Target, the ribonuclease P protein component: MSTYAFNRELRLLTPEHYQKVFQQAHSAGSPHLTIIARANNLSHPRLGLAVPKKQIKTAVGRNRFKRICRESFRLHQNQLANKDFVVIAKKSAQDLSNEELFNLLGKLWQRLSRPSRG

Starting design, a 73-residue minibinder: EKLSASEFVEKAMGAMIIMLIFGDASFSDAREFYKFALNIFEKNGGSAKERKKLEDFFEALKEVFEEDEEEEE

This is the structural model for those sequences.
């Protein structure tokens, strides 16, 4: 049984959680997805997901994207800064293999986990 | 019930998040809501500080959600 749970505490759950990220975010992106992030005052990162139906039209595709994002986040969580992250899917994300998407997320986590520079 | 300028802006921002992330609204729908909210805010003597907050928030949404809206016929 896995010891790396993706607990409720690690999720953005409410509209207010997401709103605060967008109010003062910095971002990293690619043609396939964007991750925005905002420092939080917690001792851990959190993840929110936005997978618009107009971008990925099938429920299977949206659930796959979400699952890969959660797994990538879970595996990197000890290396992530204490920020709230929102991953937003673009249409072309569904064209990536699971491996390609996982690798892309790993690169983007690294860009967003650098210390803030003035 | 009357909302302060700050409360109005917070509720407007939250509504756009609900439309775009929790609902199925297009970015075009969110833009129309933004125009509507900004107009109401201005008519009620909104502060420049809170207006900028709302404008910056919408710009952040635009950067993320505005796409090549032109979709293929």
């Amino acid at each position: 049984m896995s010891t790396y749970a993706f607990n409720r505490e690690l999720r953005l759950l409410t509209p207010e959680h997401y709103q605060k990220v967008f109010q003062q975010a910095h971002s990293a992106g690619s043609p396939h997805l964007t991750i925005i992030a905002r420092a939080n005052n917690l001792s851990h990162p959190r993840l929110g997901l936005a997978v618009p139906k107009k971008q990925i039209k099938t429920a299977v595709g949206r659930n796959r994207f979400k699952r890969i994002c959660r797994e990538s986040f879970r595996l990197h969580q000890n290396q992530l800064a204490n920020k709230d992250f929102v991953v937003i899917a673009k249409k072309s994300a569904q064209d990536l293999s699971n491996e390609e998407l996982f690798n892309l997320l790993g690169k983007l986590w690294q860009r967003l986990s650098r210390p803030s520079r003035g | 019930e009357k909302l302060s300028a700050s409360e109005f802006v917070e509720k407007a921002m939250g509504a756009m998040i609900i439309m775009l992330i929790f609902g199925d609204a297009s970015f075009s729908d969110a833009r129309e809501f933004y125009k509507f909210a900004l107009n109401i805010f201005e008519k009620n003597g909104g502060s420049a500080k809170e207006r900028k907050k709302l404008e910056d928030f919408f710009e952040a949404l635009k950067e993320v959600f505005e796409e090549d809206e032109e979709e293929e016929e």

The site centered on a target helix carrying P15, Y18, Q19, F22 and Q23, flanked by strands and by a loop running from P52 to Q55. The binder met it mainly with helices 1 and 3. Both chains had an F22. All structures and binding outcomes here were computed predictions, not measurements.

## Trial 1: A60→V

The swap A60→V in binder helix 3 was computed to be about neutral and was not kept. Alanine had only grazed target F22, whereas valine rested against the ring, but the extra contact brought no evident benefit.

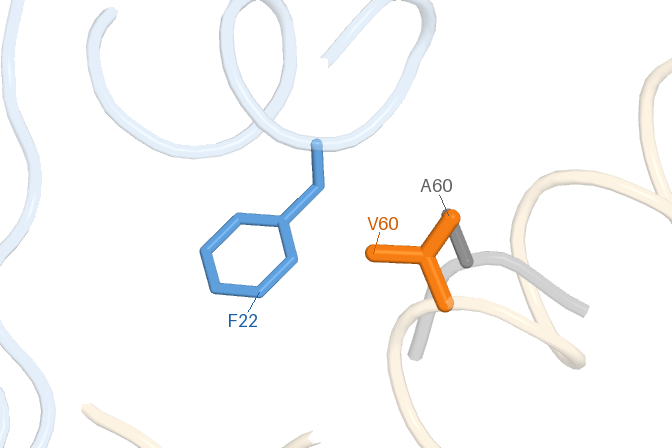
A60→V beside target F22, with the old side chain in gray, the new one in orange and target residues in blue. Here and below, any dashes link polar atoms that lie close in one sampled model; the text goes by what most predictions agree on, which may be fewer bonds.

## Trial 2: I21→M/F57→V

I21→M/F57→V was computed to be strongly unfavorable. Binder I21 in helix 1 had lain against target Y18, F22 and A50, and binder F57 in helix 3 against target Q19, F22 and Q23. The variant could not be placed reliably. Both swaps may have disturbed the cover around target F22.

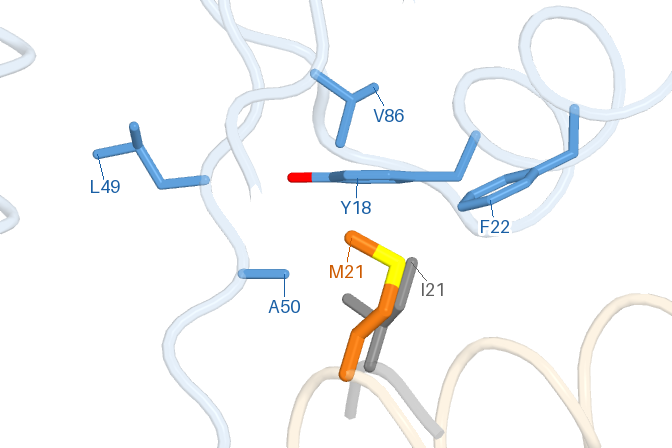
I21→M among target Y18, F22 and A50.

## Trial 3: M13→F/D24→W

The computed effect of M13→F/D24→W was very unfavorable, and no dependable complex emerged. Binder M13 in helix 1 had touched target Q19 and Q23, while D24 in a binder loop had formed a salt bridge with target K53. Tryptophan could not supply that charge, though added bulk at either position may also have mattered.

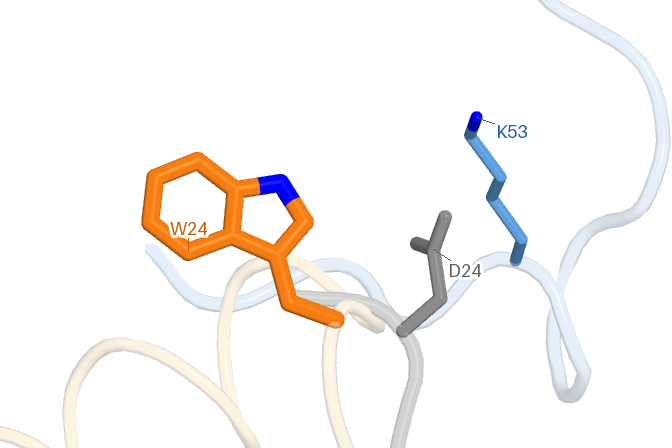
D24→W near target K53, with the variant laid onto the earlier design's pose.

## Trial 4: I21→W/F22→T

Two adjacent binder swaps, I21→W/F22→T, were computed to be highly unfavorable. Binder F22 had covered target T14, P15 and Y18, and threonine offered much less nonpolar surface. Tryptophan may also have crowded the space near target A50, but the binding mode was too uncertain to tell.

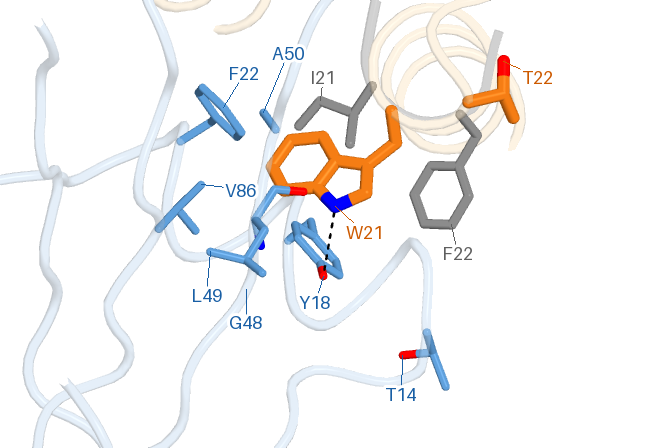
I21→W/F22→T with target T14, Y18, F22 and A50.

## Trial 5: I18→M/F27→M

I18→M/F27→M was computed to be unfavorable. Binder position 18 touched target P15 before and after, and position 27 in helix 2 had no lasting target contact in either form. The contacts did not explain the decline.

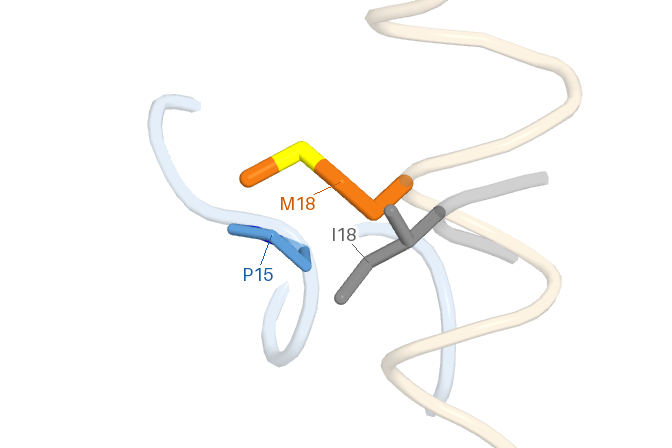
I18→M next to target P15.

## Trial 6: I21→Y/F65→A

For I21→Y/F65→A, the computed result was strongly unfavorable. Binder F65 in helix 3 had leaned on target F22 and P52. Alanine removed that ring, while tyrosine put a larger, more polar group at position 21. Either change could explain why the binder had no clear placement.

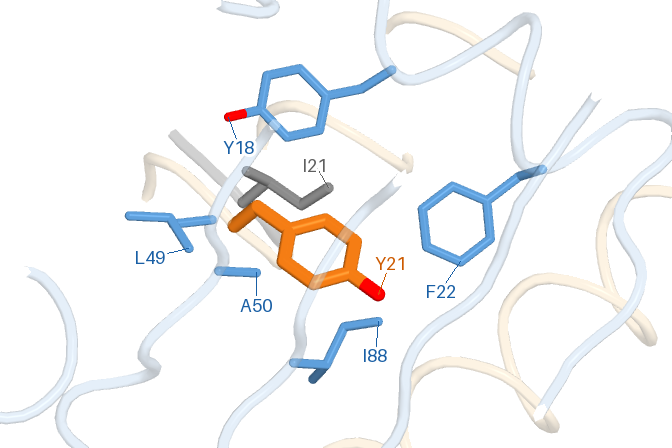
I21→Y near target Y18, F22 and A50, with the variant laid onto the earlier design's pose.

## Trial 7: F65→N/E67→G

The pair F65→N/E67→G was computed to be very unfavorable. A small amide replaced the binder ring beside target F22 and P52, and glycine removed the loop side chain that had hydrogen-bonded to target Q55. No trustworthy complex remained, perhaps because this end of the interface had lost two supports.

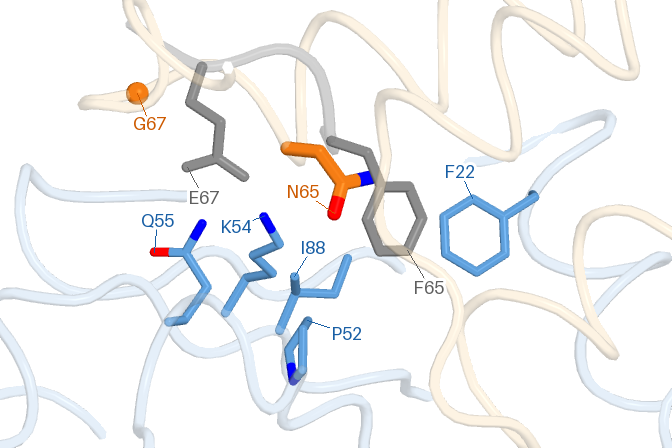
F65→N/E67→G with target F22, P52 and Q55.

## Trial 8: I21→L/E67→D

I21→L/E67→D was computed to be unfavorable by a wide margin, although both swaps were conservative. Leucine still reached target Y18, F22 and A50, but the shorter aspartate lost the hydrogen bond to target Q55. Elsewhere, binder F22 lost its packing with target T14, as did binder D24 with target K53, suggesting a shift in how the binder sat.

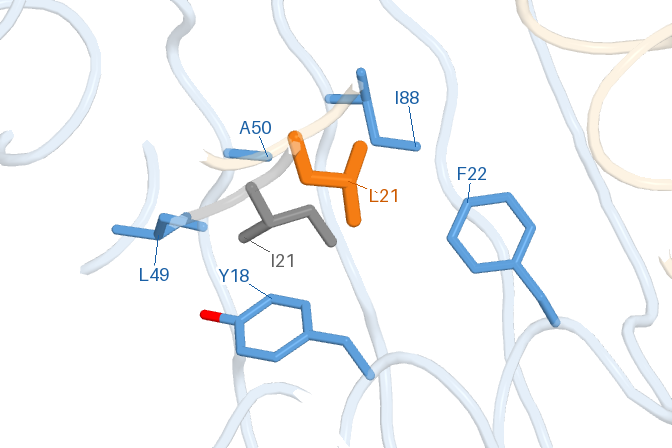
I21→L among target Y18, F22 and A50.

## Trial 9: I21→M/E72→D

Together, I21→M/E72→D were computed to be highly unfavorable. Methionine kept isoleucine's partners, but binder F22 again left target T14, and binder position 72 lost a faint touch on target K91. Since that touch was marginal, losing isoleucine's compact, β-branched shape seemed the likelier cause.

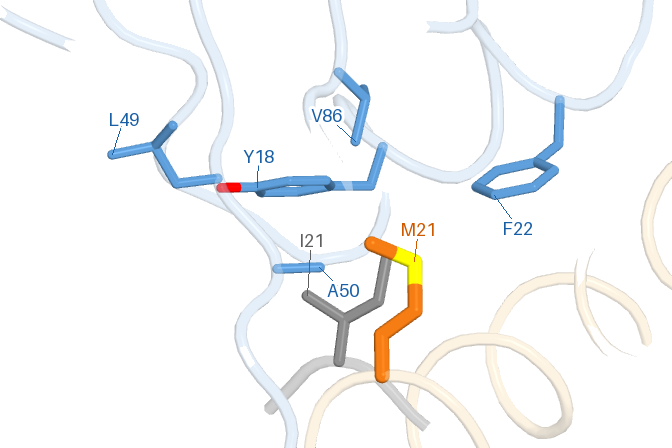
I21→M with target Y18, F22, L49 and A50.

## Trial 10: G14→R

G14→R in helix 1 was computed to be favorable and became the running best. Glycine had offered only a backbone hydrogen bond to target Q19. Arginine also bonded to Q19, lay against target P15 and formed a salt bridge with target E16. The gain belonged to this swap alone, probably because a long, positive side chain reached surface that glycine could not.

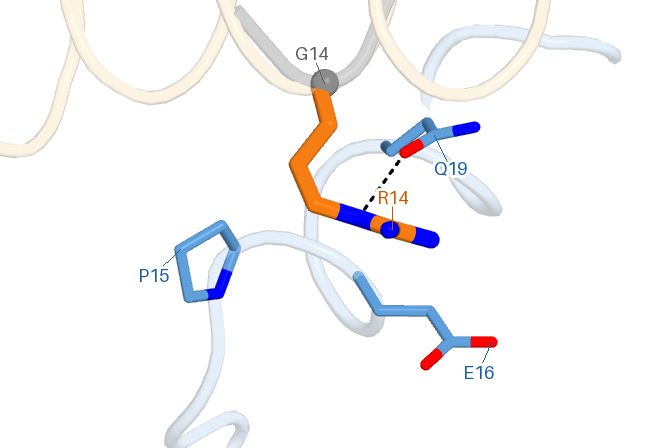
G14→R beside target P15, E16 and Q19.

## Trial 11: M13→N/F57→Y

Made on the R14 design, M13→N/F57→Y was computed to be strongly unfavorable. Both original binder residues had contacted target Q19 and Q23, and F57 also target F22. Asparagine may have been too short, or the tyrosine hydroxyl hard to accommodate. The modelled complex was too uncertain to distinguish these explanations.

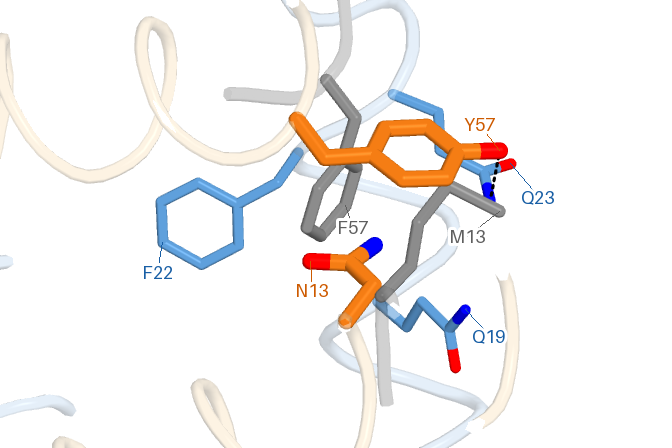
M13→N/F57→Y with target Q19, F22 and Q23.

## Trial 12: S26→N/L61→R

The computed outcome of S26→N/L61→R was very unfavorable, with no settled binding mode. Binder loop residue S26 had touched target K54, and L61 in helix 3 had rested on target F22. Putting a charge into that hydrophobic cluster was a plausible cause, though the loop swap could have contributed.

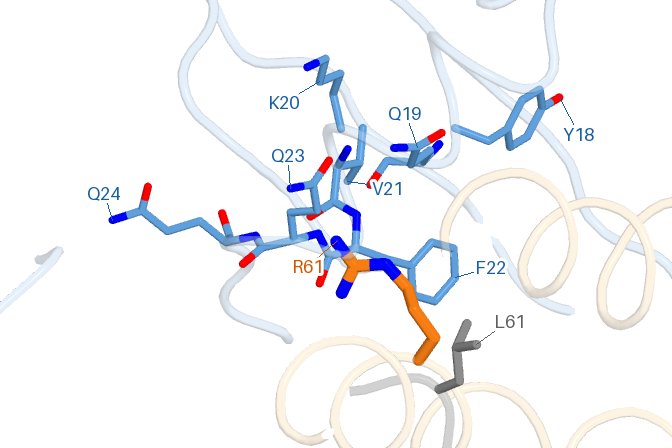
L61→R near target Y18, Q19, F22 and Q23, with the variant laid onto the earlier design's pose.

## Trial 13: M13→Q/E71→A

M13→Q/E71→A was computed to be favorable, and both swaps joined R14 in the running best. Where methionine had only packed, glutamine hydrogen-bonded to target Q19 and Q23. Binder E10 also gained a backbone hydrogen bond to Q19 and a hydrogen bond to Q23. Binder position 71 had no persistent target contact before or after, so the amide pairing was the likelier source of the gain.

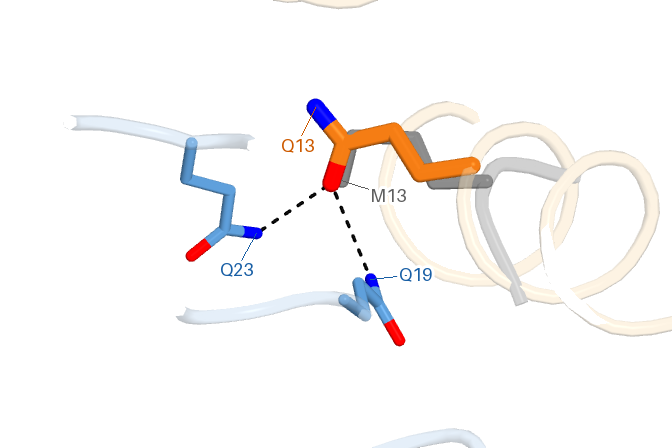
M13→Q beside target Q19 and Q23.

## Trial 14: I21→W/A60→V

Against the new running best, I21→W/A60→V was computed to be highly unfavorable. Tryptophan kept target Y18 and A50, added target F22 and hydrogen-bonded to the backbone of target L49. Valine also settled against target F22. However, binder D24 lost its packing with target K53, binder F65 left target F22, and binder E67 lost its bond to target Q55. The added bulk seemed to displace contacts elsewhere.

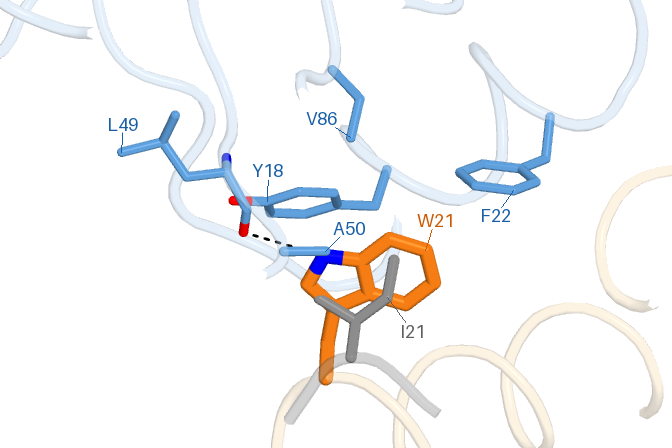
I21→W among target Y18, F22, L49 and A50.

## Trial 15: E10→K/R14→G

E10→K/R14→G was computed to be unfavorable, so the binder kept E10 and R14. Lysine lost glutamate's side-chain hydrogen bonds to target Q19 and Q23. Glycine gave up arginine's contact with target P15 and its side-chain bond to Q19. Both positions retained only backbone bonds to Q19, and the decline fitted the benefit seen for arginine in trial 10.

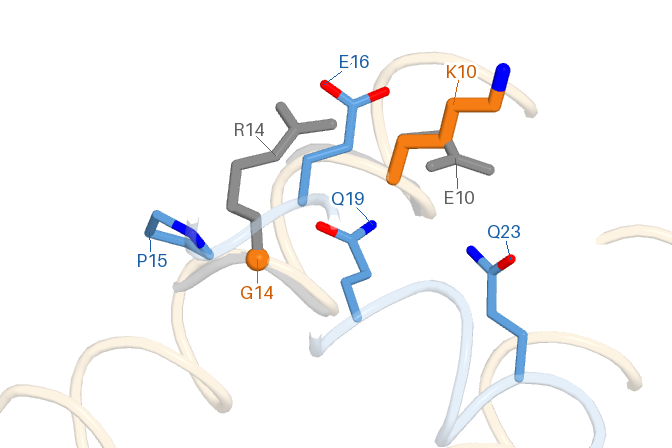
E10→K/R14→G with target P15, E16, Q19 and Q23.

## Trial 16: E63→R/V64→G

In helix 3, E63→R/V64→G was computed to be favorable and was carried forward. Glutamate had only brushed target S27, whereas arginine hydrogen-bonded to it and made a backbone hydrogen bond to target T34. Glycine gave up valine's packing against target F22 and I88, just skimming T34, I36 and I88, while binder A60 now rested on target F22. Removing valine may have let the helix sit closer, but neither swap was tested alone.

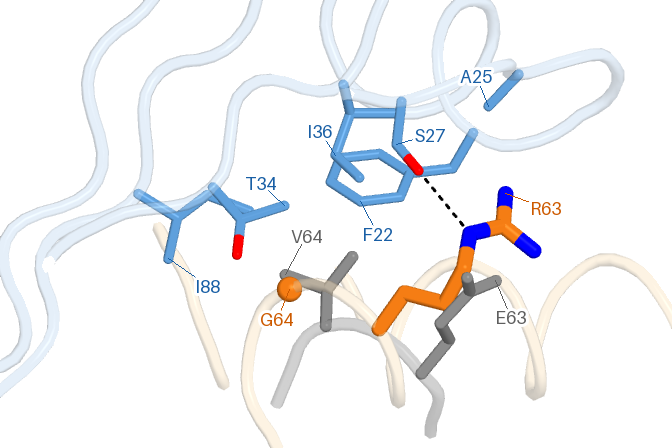
E63→R/V64→G with target F22, S27, T34, I36 and I88.

## The overall best

The design from trial 16 was the overall best: EKLSASEFVEKAQRAMIIMLIFGDASFSDAREFYKFALNIFEKNGGSAKERKKLEDFFEALKRGFEEDEEAEE

It carried M13→Q/G14→R/E63→R/V64→G/E71→A and was computed to be far more favorable than the start, with a confidently predicted interface.

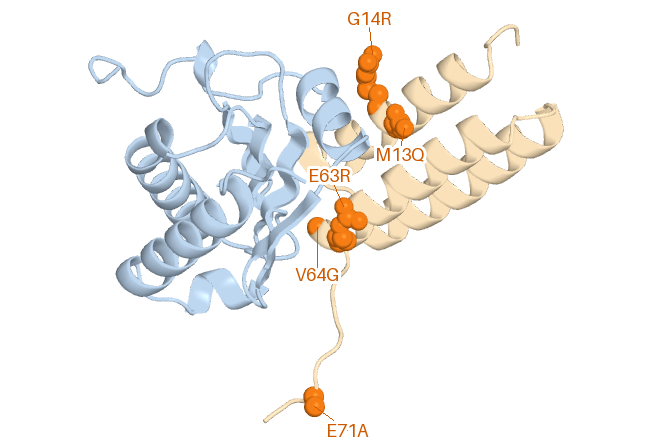
The whole final complex, with the target in pale blue, the binder in pale orange and side chains that differ from the start as orange spheres.

## What this target wanted

The predictions favored a hydrophobic center over target P15, Y18 and F22, supplied by binder I17, I18, I21 and F22 in helix 1 and F57, A60, L61 and F65 in helix 3. Every variant that replaced binder I21, F22, F57, L61 or F65 fared much worse, although each carried two swaps.

Around that center, they favored long polar side chains. Binder E10 and Q13 hydrogen-bonded to target Q19 and Q23. Binder R14 lay across target P15, E16 and Q19, though its salt bridge did not persist. Binder R63, paired with glycine at 64, reached target S27 and T34, and the acidic binder D24 stayed paired with target K53.

The predictions argued against reshaping binder I21, shrinking the interface phenylalanines, or putting polar or charged groups into the center. Extra bulk there brought no computed benefit even when it added contacts, while every accepted change added polar interactions at the rim.